# Mutations in a nanobody modelled against a Tomitella ATP-binding protein

The target was an ATP-binding protein from Tomitella.

Target sequence: MYLATEPEVLDHRGPVSLTLDAASSQAPVARSVAETLAILYGFGLDEVADVKLAVDEACAQLERSVADIPSITMEMEVRRFVMSVSVSAELPDGTEVRETGFGWHVLHTLTDNAQVRVDESEPHNTARRWSITFTKSSGVTE

Starting nanobody, numbered sequentially: QVQLQESGGGLVQAGGSLRLSCAASGNTFDILIMGWYRQAPGKEREFVAAILTSGRTIYADSVKGRFTISRDNAKNTVYLQMNSLKPEDTAVYYCASGPPDYWGQGTQVTVSS

A model of the two together, with the target as the first chain:
Amino acid sequence: MYLATEPEVLDHRGPVSLTLDAASSQAPVARSVAETLAILYGFGLDEVADVKLAVDEACAQLERSVADIPSITMEMEVRRFVMSVSVSAELPDGTEVRETGFGWHVLHTLTDNAQVRVDESEPHNTARRWSITFTKSSGVTE
Amino acid sequence: QVQLQESGGGLVQAGGSLRLSCAASGNTFDILIMGWYRQAPGKEREFVAAILTSGRTIYADSVKGRFTISRDNAKNTVYLQMNSLKPEDTAVYYCASGPPDYWGQGTQVTVSS
Repeated sequence: MYLATEPEVLDHRGPVSLTLDAASSQAPVARSVAETLAILYGFGLDEVADVKLAVDEACAQLERSVADIPSITMEMEVRRFVMSVSVSAELPDGTEVRETGFGWHVLHTLTDNAQVRVDESEPHNTARRWSITFTKSSGVTE
Repeated sequence: QVQLQESGGGLVQAGGSLRLSCAASGNTFDILIMGWYRQAPGKEREFVAAILTSGRTIYADSVKGRFTISRDNAKNTVYLQMNSLKPEDTAVYYCASGPPDYWGQGTQVTVSS
């Protein structure tokens, strides 16, 4: 008799959304929540560590793009043993989040399909929502 | 706040080896990753290698099999062993840590043909 040790195709958890108002000091909270969720979603220690670092770096990327970031939102879910993570913030017009630098390369290497996205601009808005998104597959689903 | 100090750069013949060191000081207890970037004249800074506190390593394709990164967590020091050096490895090598990102001043590596 086999014990099922790997999630099956129909597994779906989330989404879970977390919004942290003000101050870059909130990144440790996002990192801790991401760790907890990745563990609860059944990911292994290496994948959990990668997601923690990726979330921490995603927060840092948004925070260094402006002098005063108003809030950061993180959203996480799993489908078919693939974790999807989005970290986003409203940033002023003229701001750009770039896919460059030490932290970005690490984030991209530790995750799948890391991308910077931005909402379509509205003519009268002074800010747009920028997102850093990535996925992470479990090594246990080989 | 973290300060990074590189050492070990220099001039070497093609096919030779060098070992770079980077010592971190200051508020180092939260450093999750350390690594190396390099910048050749007229080119953008490019990733070389990184190591997590767990010992997990990441390499750029251009250096895999030739470079080895290692870390002494007790000393907060990372090492880059560079073997089989080529003229195209000539660059300023920057130590980096993060997040948040901290950078060293760089150390010159010159590989002569």

All structures and effects on binding are computed estimates, and none was measured.

1. With I58E in CDR2, engagement with the target was predicted to fade. Binder I58 had rested against target T109 and L110, and the mutant could not be placed reliably. In this setting, a charged side chain probably failed to make up for the lost hydrophobic contact.

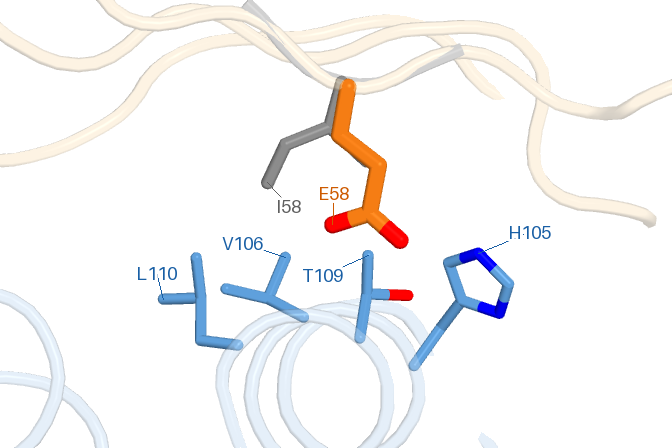
I58E overlaid on the incumbent's pose, with the old side chain gray, the new one orange, and target H105, V106, T109 and L110 blue. Each close-up shows one of several predicted models, with close polar atoms joined by dashes; the text follows the consensus of the predictions, so the two can differ.

2. Under L32K and I33V in CDR1, together with I58E, the modelled interaction was strongly disfavoured. Binder L32 had touched target L53, while I33 had spanned target L53, F102 and V106. No dependable complex emerged. The larger loss than with I58E alone suggested an added cost from altering this nonpolar pair here.

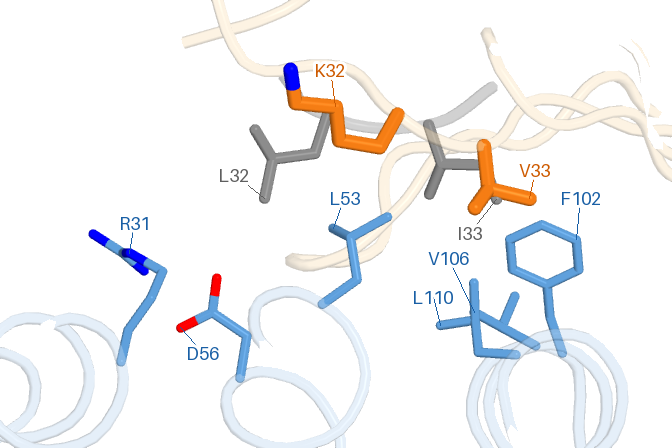
I33V and L32K, with target R31, L53, D56, F102, V106 and L110.

3. For I33V, M34V, I58E and G98S combined, predicted affinity was compromised. Binder M34 in CDR1 and G98 in CDR3 had only grazed target F102, and the new contacts were uncertain. I58E alone had caused a similar setback, so the other mutations could not be judged.

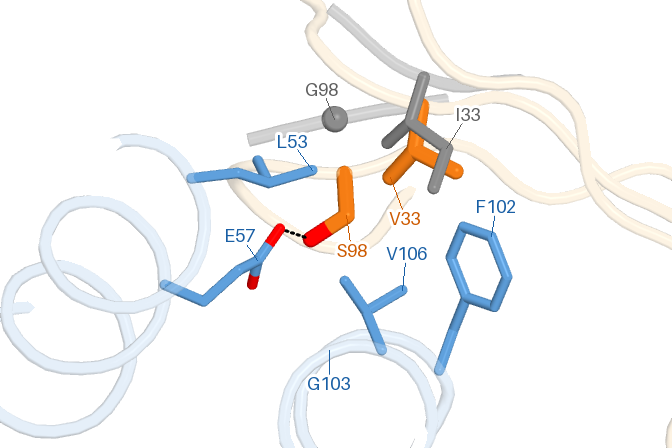
I33V and G98S, with target L53, E57, F102, G103 and V106.

4. When introduced together, I58E and G98A impaired computed binding. Alanine added a methyl group near target F102, but this evidently did not offset giving up the isoleucine against target T109 and L110. The mutant's placement was unresolved.

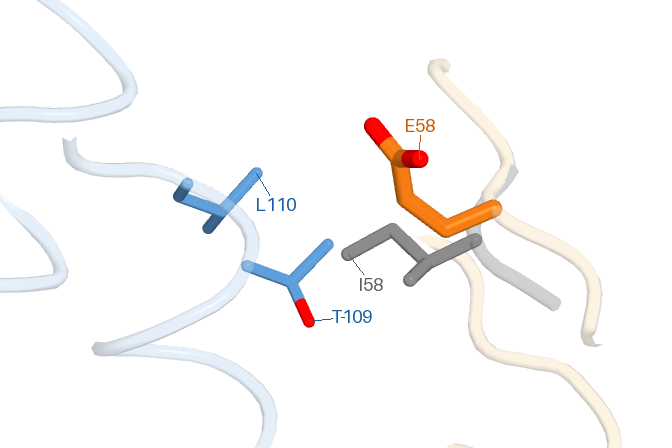
I58E, with target T109 and L110.

5. With G35D, A50F and G98P, one in each CDR, predicted engagement fell sharply. All three original residues were small and lay at the edge of target F102. No reliable arrangement was found, but a charge, a bulky ring and a rigid proline may together have left that phenylalanine without a suitable pocket.

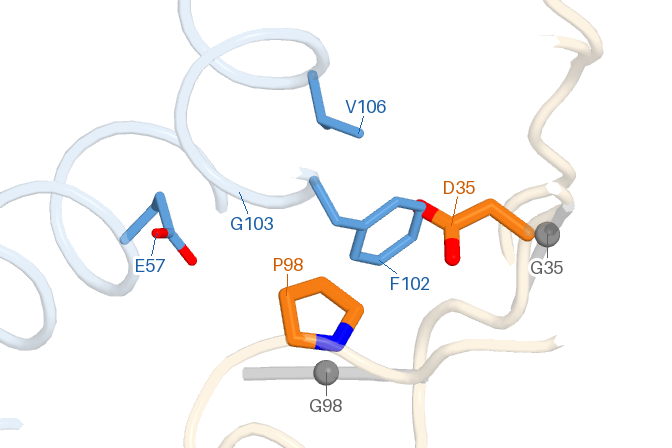
G98P and G35D overlaid on the incumbent's pose, with target E57, F102, G103 and V106.

6. Under L32K, M34V and G98A, the modelled interaction was favoured, and this mutant became the incumbent. Binder K32 kept the contact with target L53, presumably through its hydrocarbon stem, and V34 remained marginal to target F102. A98 now packed against F102, which glycine had only brushed. Binder F47 and A50 also gained contact with that ring, and binder D101 with target G101. A snugger pocket was a plausible explanation, although no mutation was isolated.

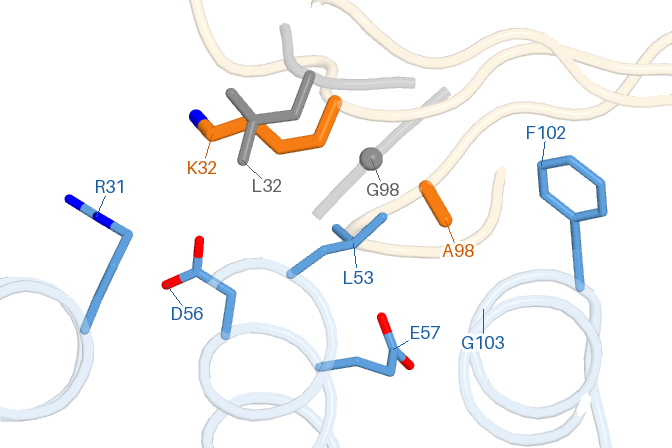
L32K and G98A, with target R31, L53, D56, E57, F102 and G103.

7. For I58E on the new incumbent, predicted affinity was severely compromised. Binder I58 had still lain against target T109 and L110, beside binder L52, and its replacement left no trustworthy complex. The three retained mutations had not made glutamate acceptable.

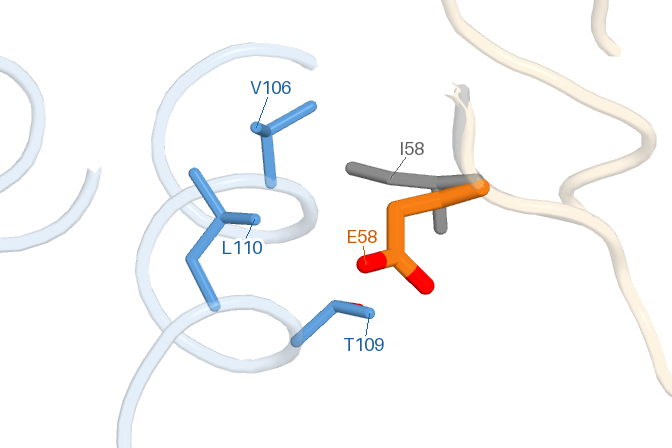
I58E overlaid on the incumbent's pose, with target V106, T109 and L110.

8. Introduced together in CDR2, L52Y and I58E improved computed binding, and both were carried forward. Binder L52 had contacted target L53 and L110, whereas Y52 kept only L110. E58 gave up L110 but stayed against target T109 and formed hydrogen bonds to target H105 and T109. The recent contacts of binder F47 with target F102 and binder D101 with target G101 disappeared. Only L52Y separated this mutant from the previous one, suggesting that the larger ring covered L110 well enough to free position 58 for a polar role.

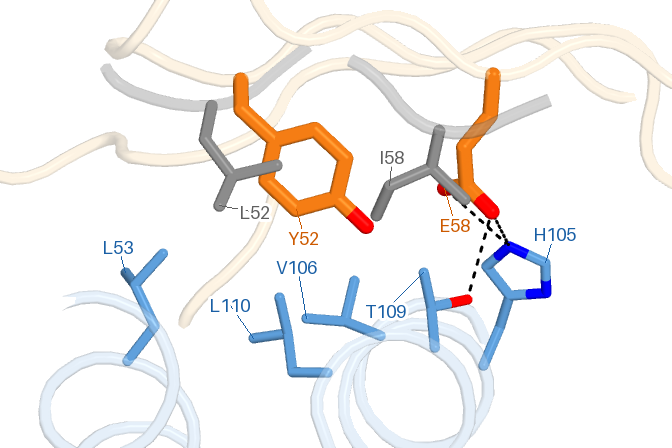
I58E and L52Y, with target L53, H105, V106, T109 and L110.

9. With Y52L, S97D and D101E, engagement was expected to fade greatly. In CDR3, S97 had skimmed target F102, while D101 had hydrogen-bonded to the backbone of target F102 and G103. The new contacts were unresolved. A longer acid may have missed those bonds, but restoring the L52 and E58 pairing of mutant 7 could alone explain the loss.

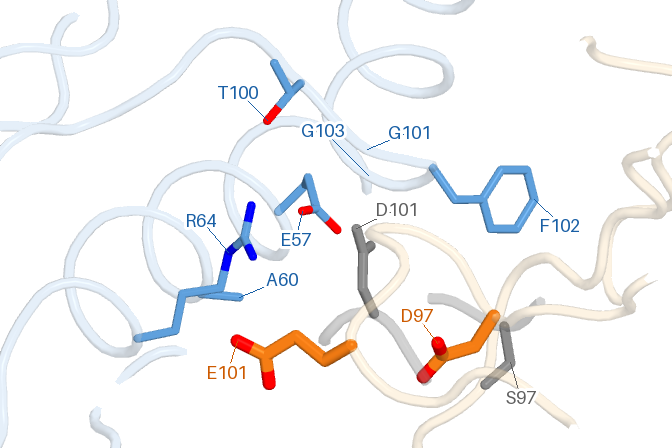
D101E and S97D overlaid on the incumbent's pose, with target E57, R64, G101, F102 and G103.

10. Under R56E and D101N, the modelled interaction was heavily disfavoured. R56 in CDR2 had formed a salt bridge with target D50, which glutamate would be expected to repel. Asparagine removed a like charge near target E57 but may have weakened the backbone hydrogen bonds of binder D101. The mutant had no dependable placement, and the two effects could not be separated.

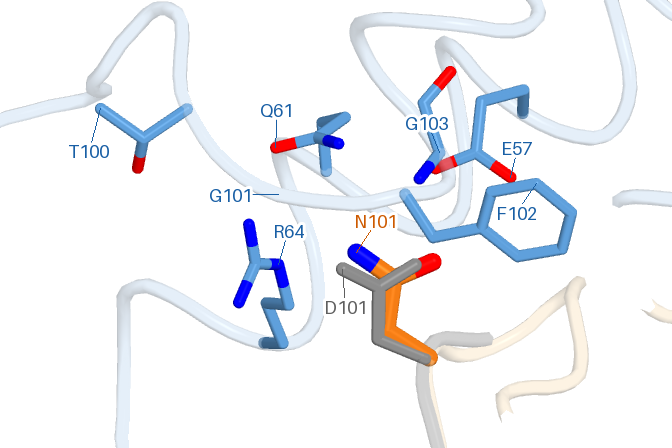
D101N overlaid on the incumbent's pose, with target E57, R64, G101, F102 and G103.

11. For Y52R with P99R, predicted affinity was badly compromised. Binder Y52 had covered target L110, and P99 in CDR3 had leaned on target E57. Although acidic target residues lay nearby, no convincing complex formed, perhaps because flexible, charged arginines replaced two rings that supplied shape and nonpolar surface.

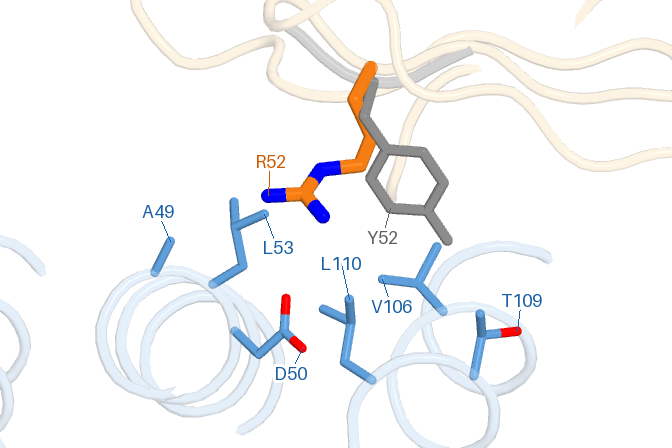
Y52R overlaid on the incumbent's pose, with target D50, L53, V106, T109 and L110.

12. When combined, G35Y, E58R, S97G and D101L greatly impaired computed binding. They removed the acids bonded to target H105 and T109 and to the backbone of target F102 and G103, while tyrosine probably crowded F102. The new geometry was uncertain, and no single cause could be assigned.

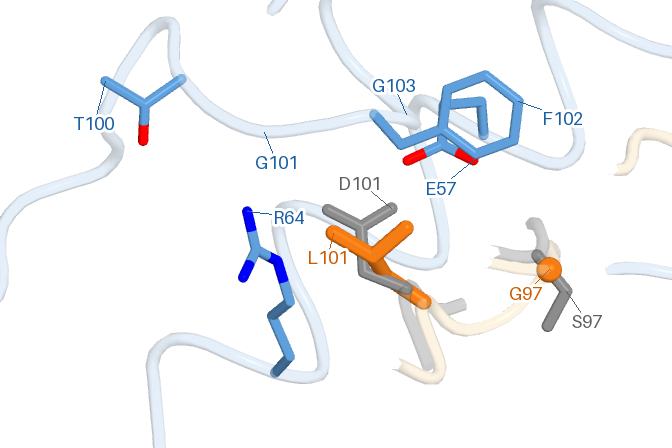
D101L and S97G overlaid on the incumbent's pose, with target E57, R64, G101, F102 and G103.

13. With Y52R, R56L, E58N and D101N, predicted engagement dropped steeply. The binder lost its ring against target L110, its salt bridge to target D50 and both hydrogen-bonding carboxylates. It could not be positioned reliably, consistent with disturbing several anchors at once.

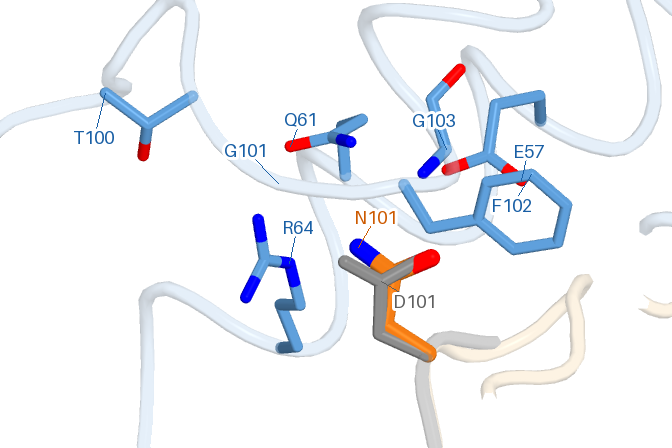
D101N overlaid on the incumbent's pose, with target E57, Q61, R64, F102 and G103.

14. Under Y52I alone, the modelled interaction was strongly disfavoured. No dependable contacts replaced that of the tyrosine with target L110. Isoleucine, like leucine, fared poorly alongside binder E58, implying that hydrophobicity was insufficient and that tyrosine's reach, flat ring or hydroxyl mattered.

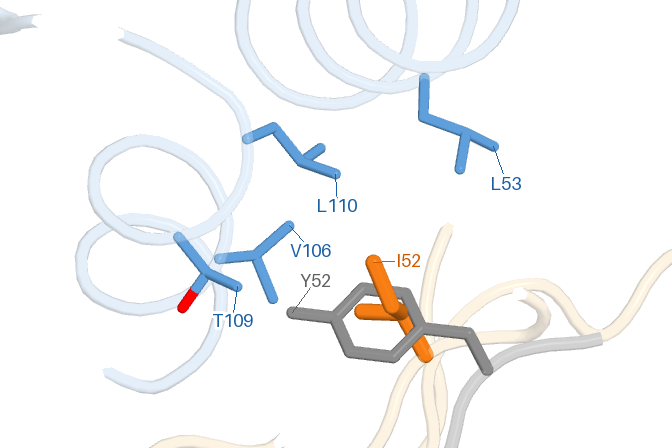
Y52I, with target L53, V106, T109 and L110.

15. For S97Q, predicted affinity was severely compromised. Binder S97 had scarcely reached target F102 and the mutant's placement was uncertain, so the contacts did not explain the loss. A longer side chain may have disturbed the shape of CDR3.

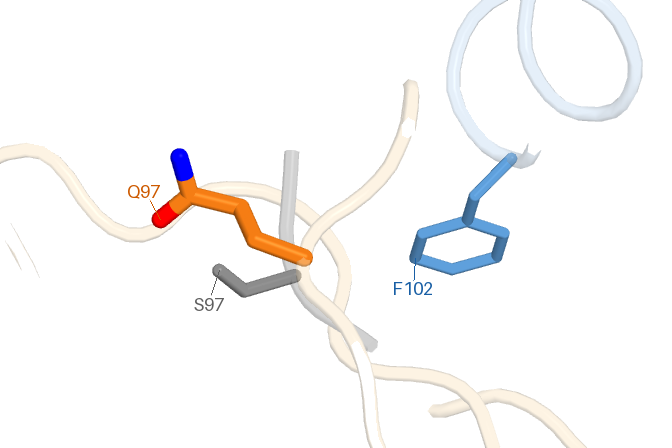
S97Q overlaid on the incumbent's pose, with target F102.

16. When introduced into CDR3, P100G improved computed binding and was retained. Proline had lightly touched target A60, and glycine lay just as loosely near target E57, A60 and R64. Neighbouring binder D101, however, regained contact with target G101 and no longer sat close to the like charge of E57. A more flexible backbone may have let the aspartate settle better.

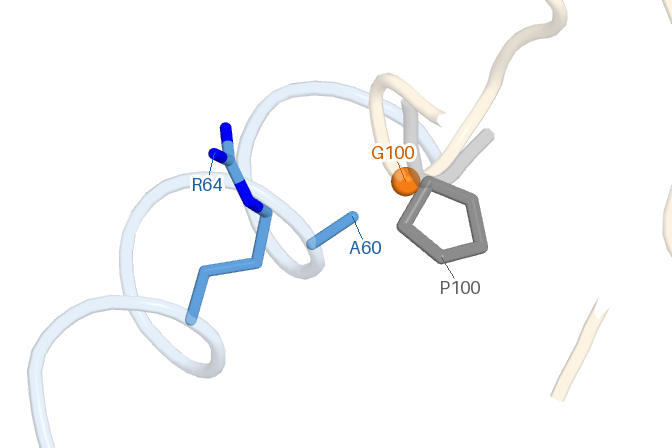
P100G, with target A60 and R64.

17. With F29S, I33V, T53R and T57I, engagement was predicted to intensify, and all four were kept. Binder V33 preserved the contacts of I33 with target F102 and V106. Binder positions 29 in CDR1 and 53 and 57 in CDR2 made no persistent target contact before or after. Binder Y52 and P99 both gained contact with target L53, suggesting a small adjustment of the loops that could not be traced to one mutation.

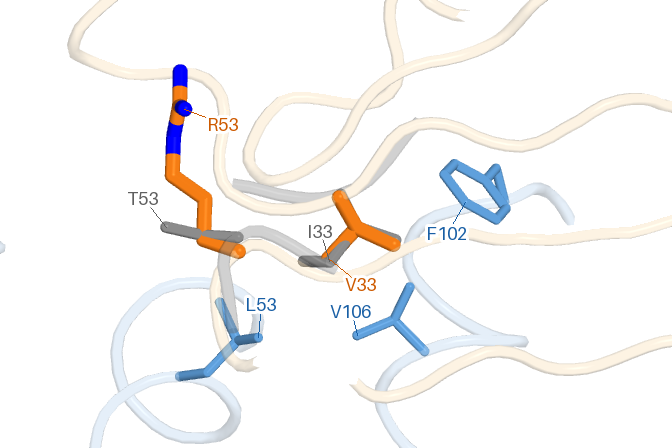
I33V and T53R, with target L53, F102 and V106.

18. Under G35V, A96S and P99N, the modelled interaction was heavily disfavoured. Binder G35 had bordered target F102, A96 had pressed against it, and P99 had lain across target L53, D56 and E57. No reliable complex remained. Added bulk and polarity around the phenylalanine, or loss of the proline's fit, may have been responsible.

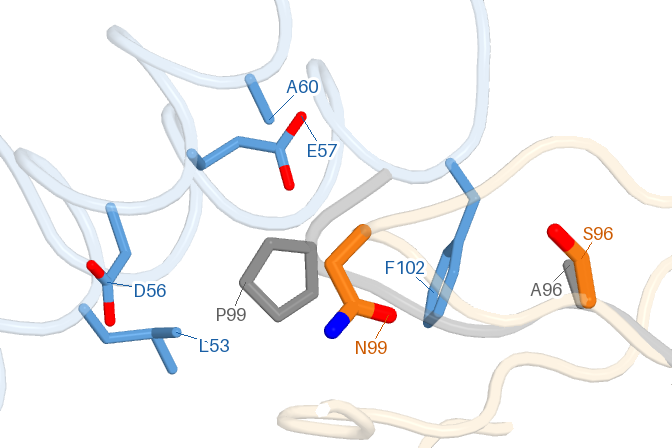
P99N and A96S overlaid on the incumbent's pose, with target L53, D56, E57, A60 and F102.

The best design was mutant 17, which was predicted to bind far better than the starting nanobody and had a confidently modelled interface. It carried F29S, L32K, I33V, M34V, L52Y, T53R, T57I, I58E, G98A and P100G.

Final sequence: QVQLQESGGGLVQAGGSLRLSCAASGNTSDIKVVGWYRQAPGKEREFVAAIYRSGRIEYADSVKGRFTISRDNAKNTVYLQMNSLKPEDTAVYYCASAPGDYWGQGTQVTVSS

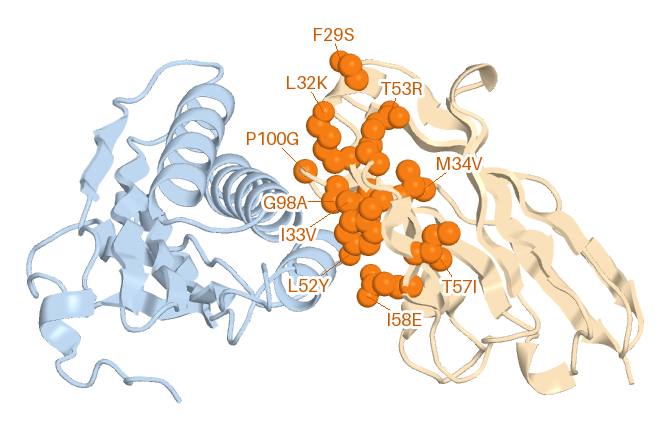
The final complex, with the target pale blue, the binder pale orange and side chains that differ from the start as orange spheres.

The predictions favoured a close-fitting, nonpolar pocket for target F102, lined by binder V33, A50, A96 and A98 and the framework aromatics Y37 and W103. Around it, binder K32, Y52 and P99 covered target L53, and binder F47 met target H105. Tyrosine was preferred at binder position 52, against target T109 and L110, and the hydrogen-bonding E58 was favoured only in its company. The preferred charges were complementary: binder R56 paired with target D50, and binder D101, beside a flexible G100, paired with target R64 in the final model while bonding to the F102 backbone.

The predictions argued against aliphatic replacements for binder Y52 alongside E58, and against glutamine in place of the small S97. Larger residues at binder G35 and replacements of R56, P99 or D101 were also disfavoured, although that evidence came only from mutants carrying several changes.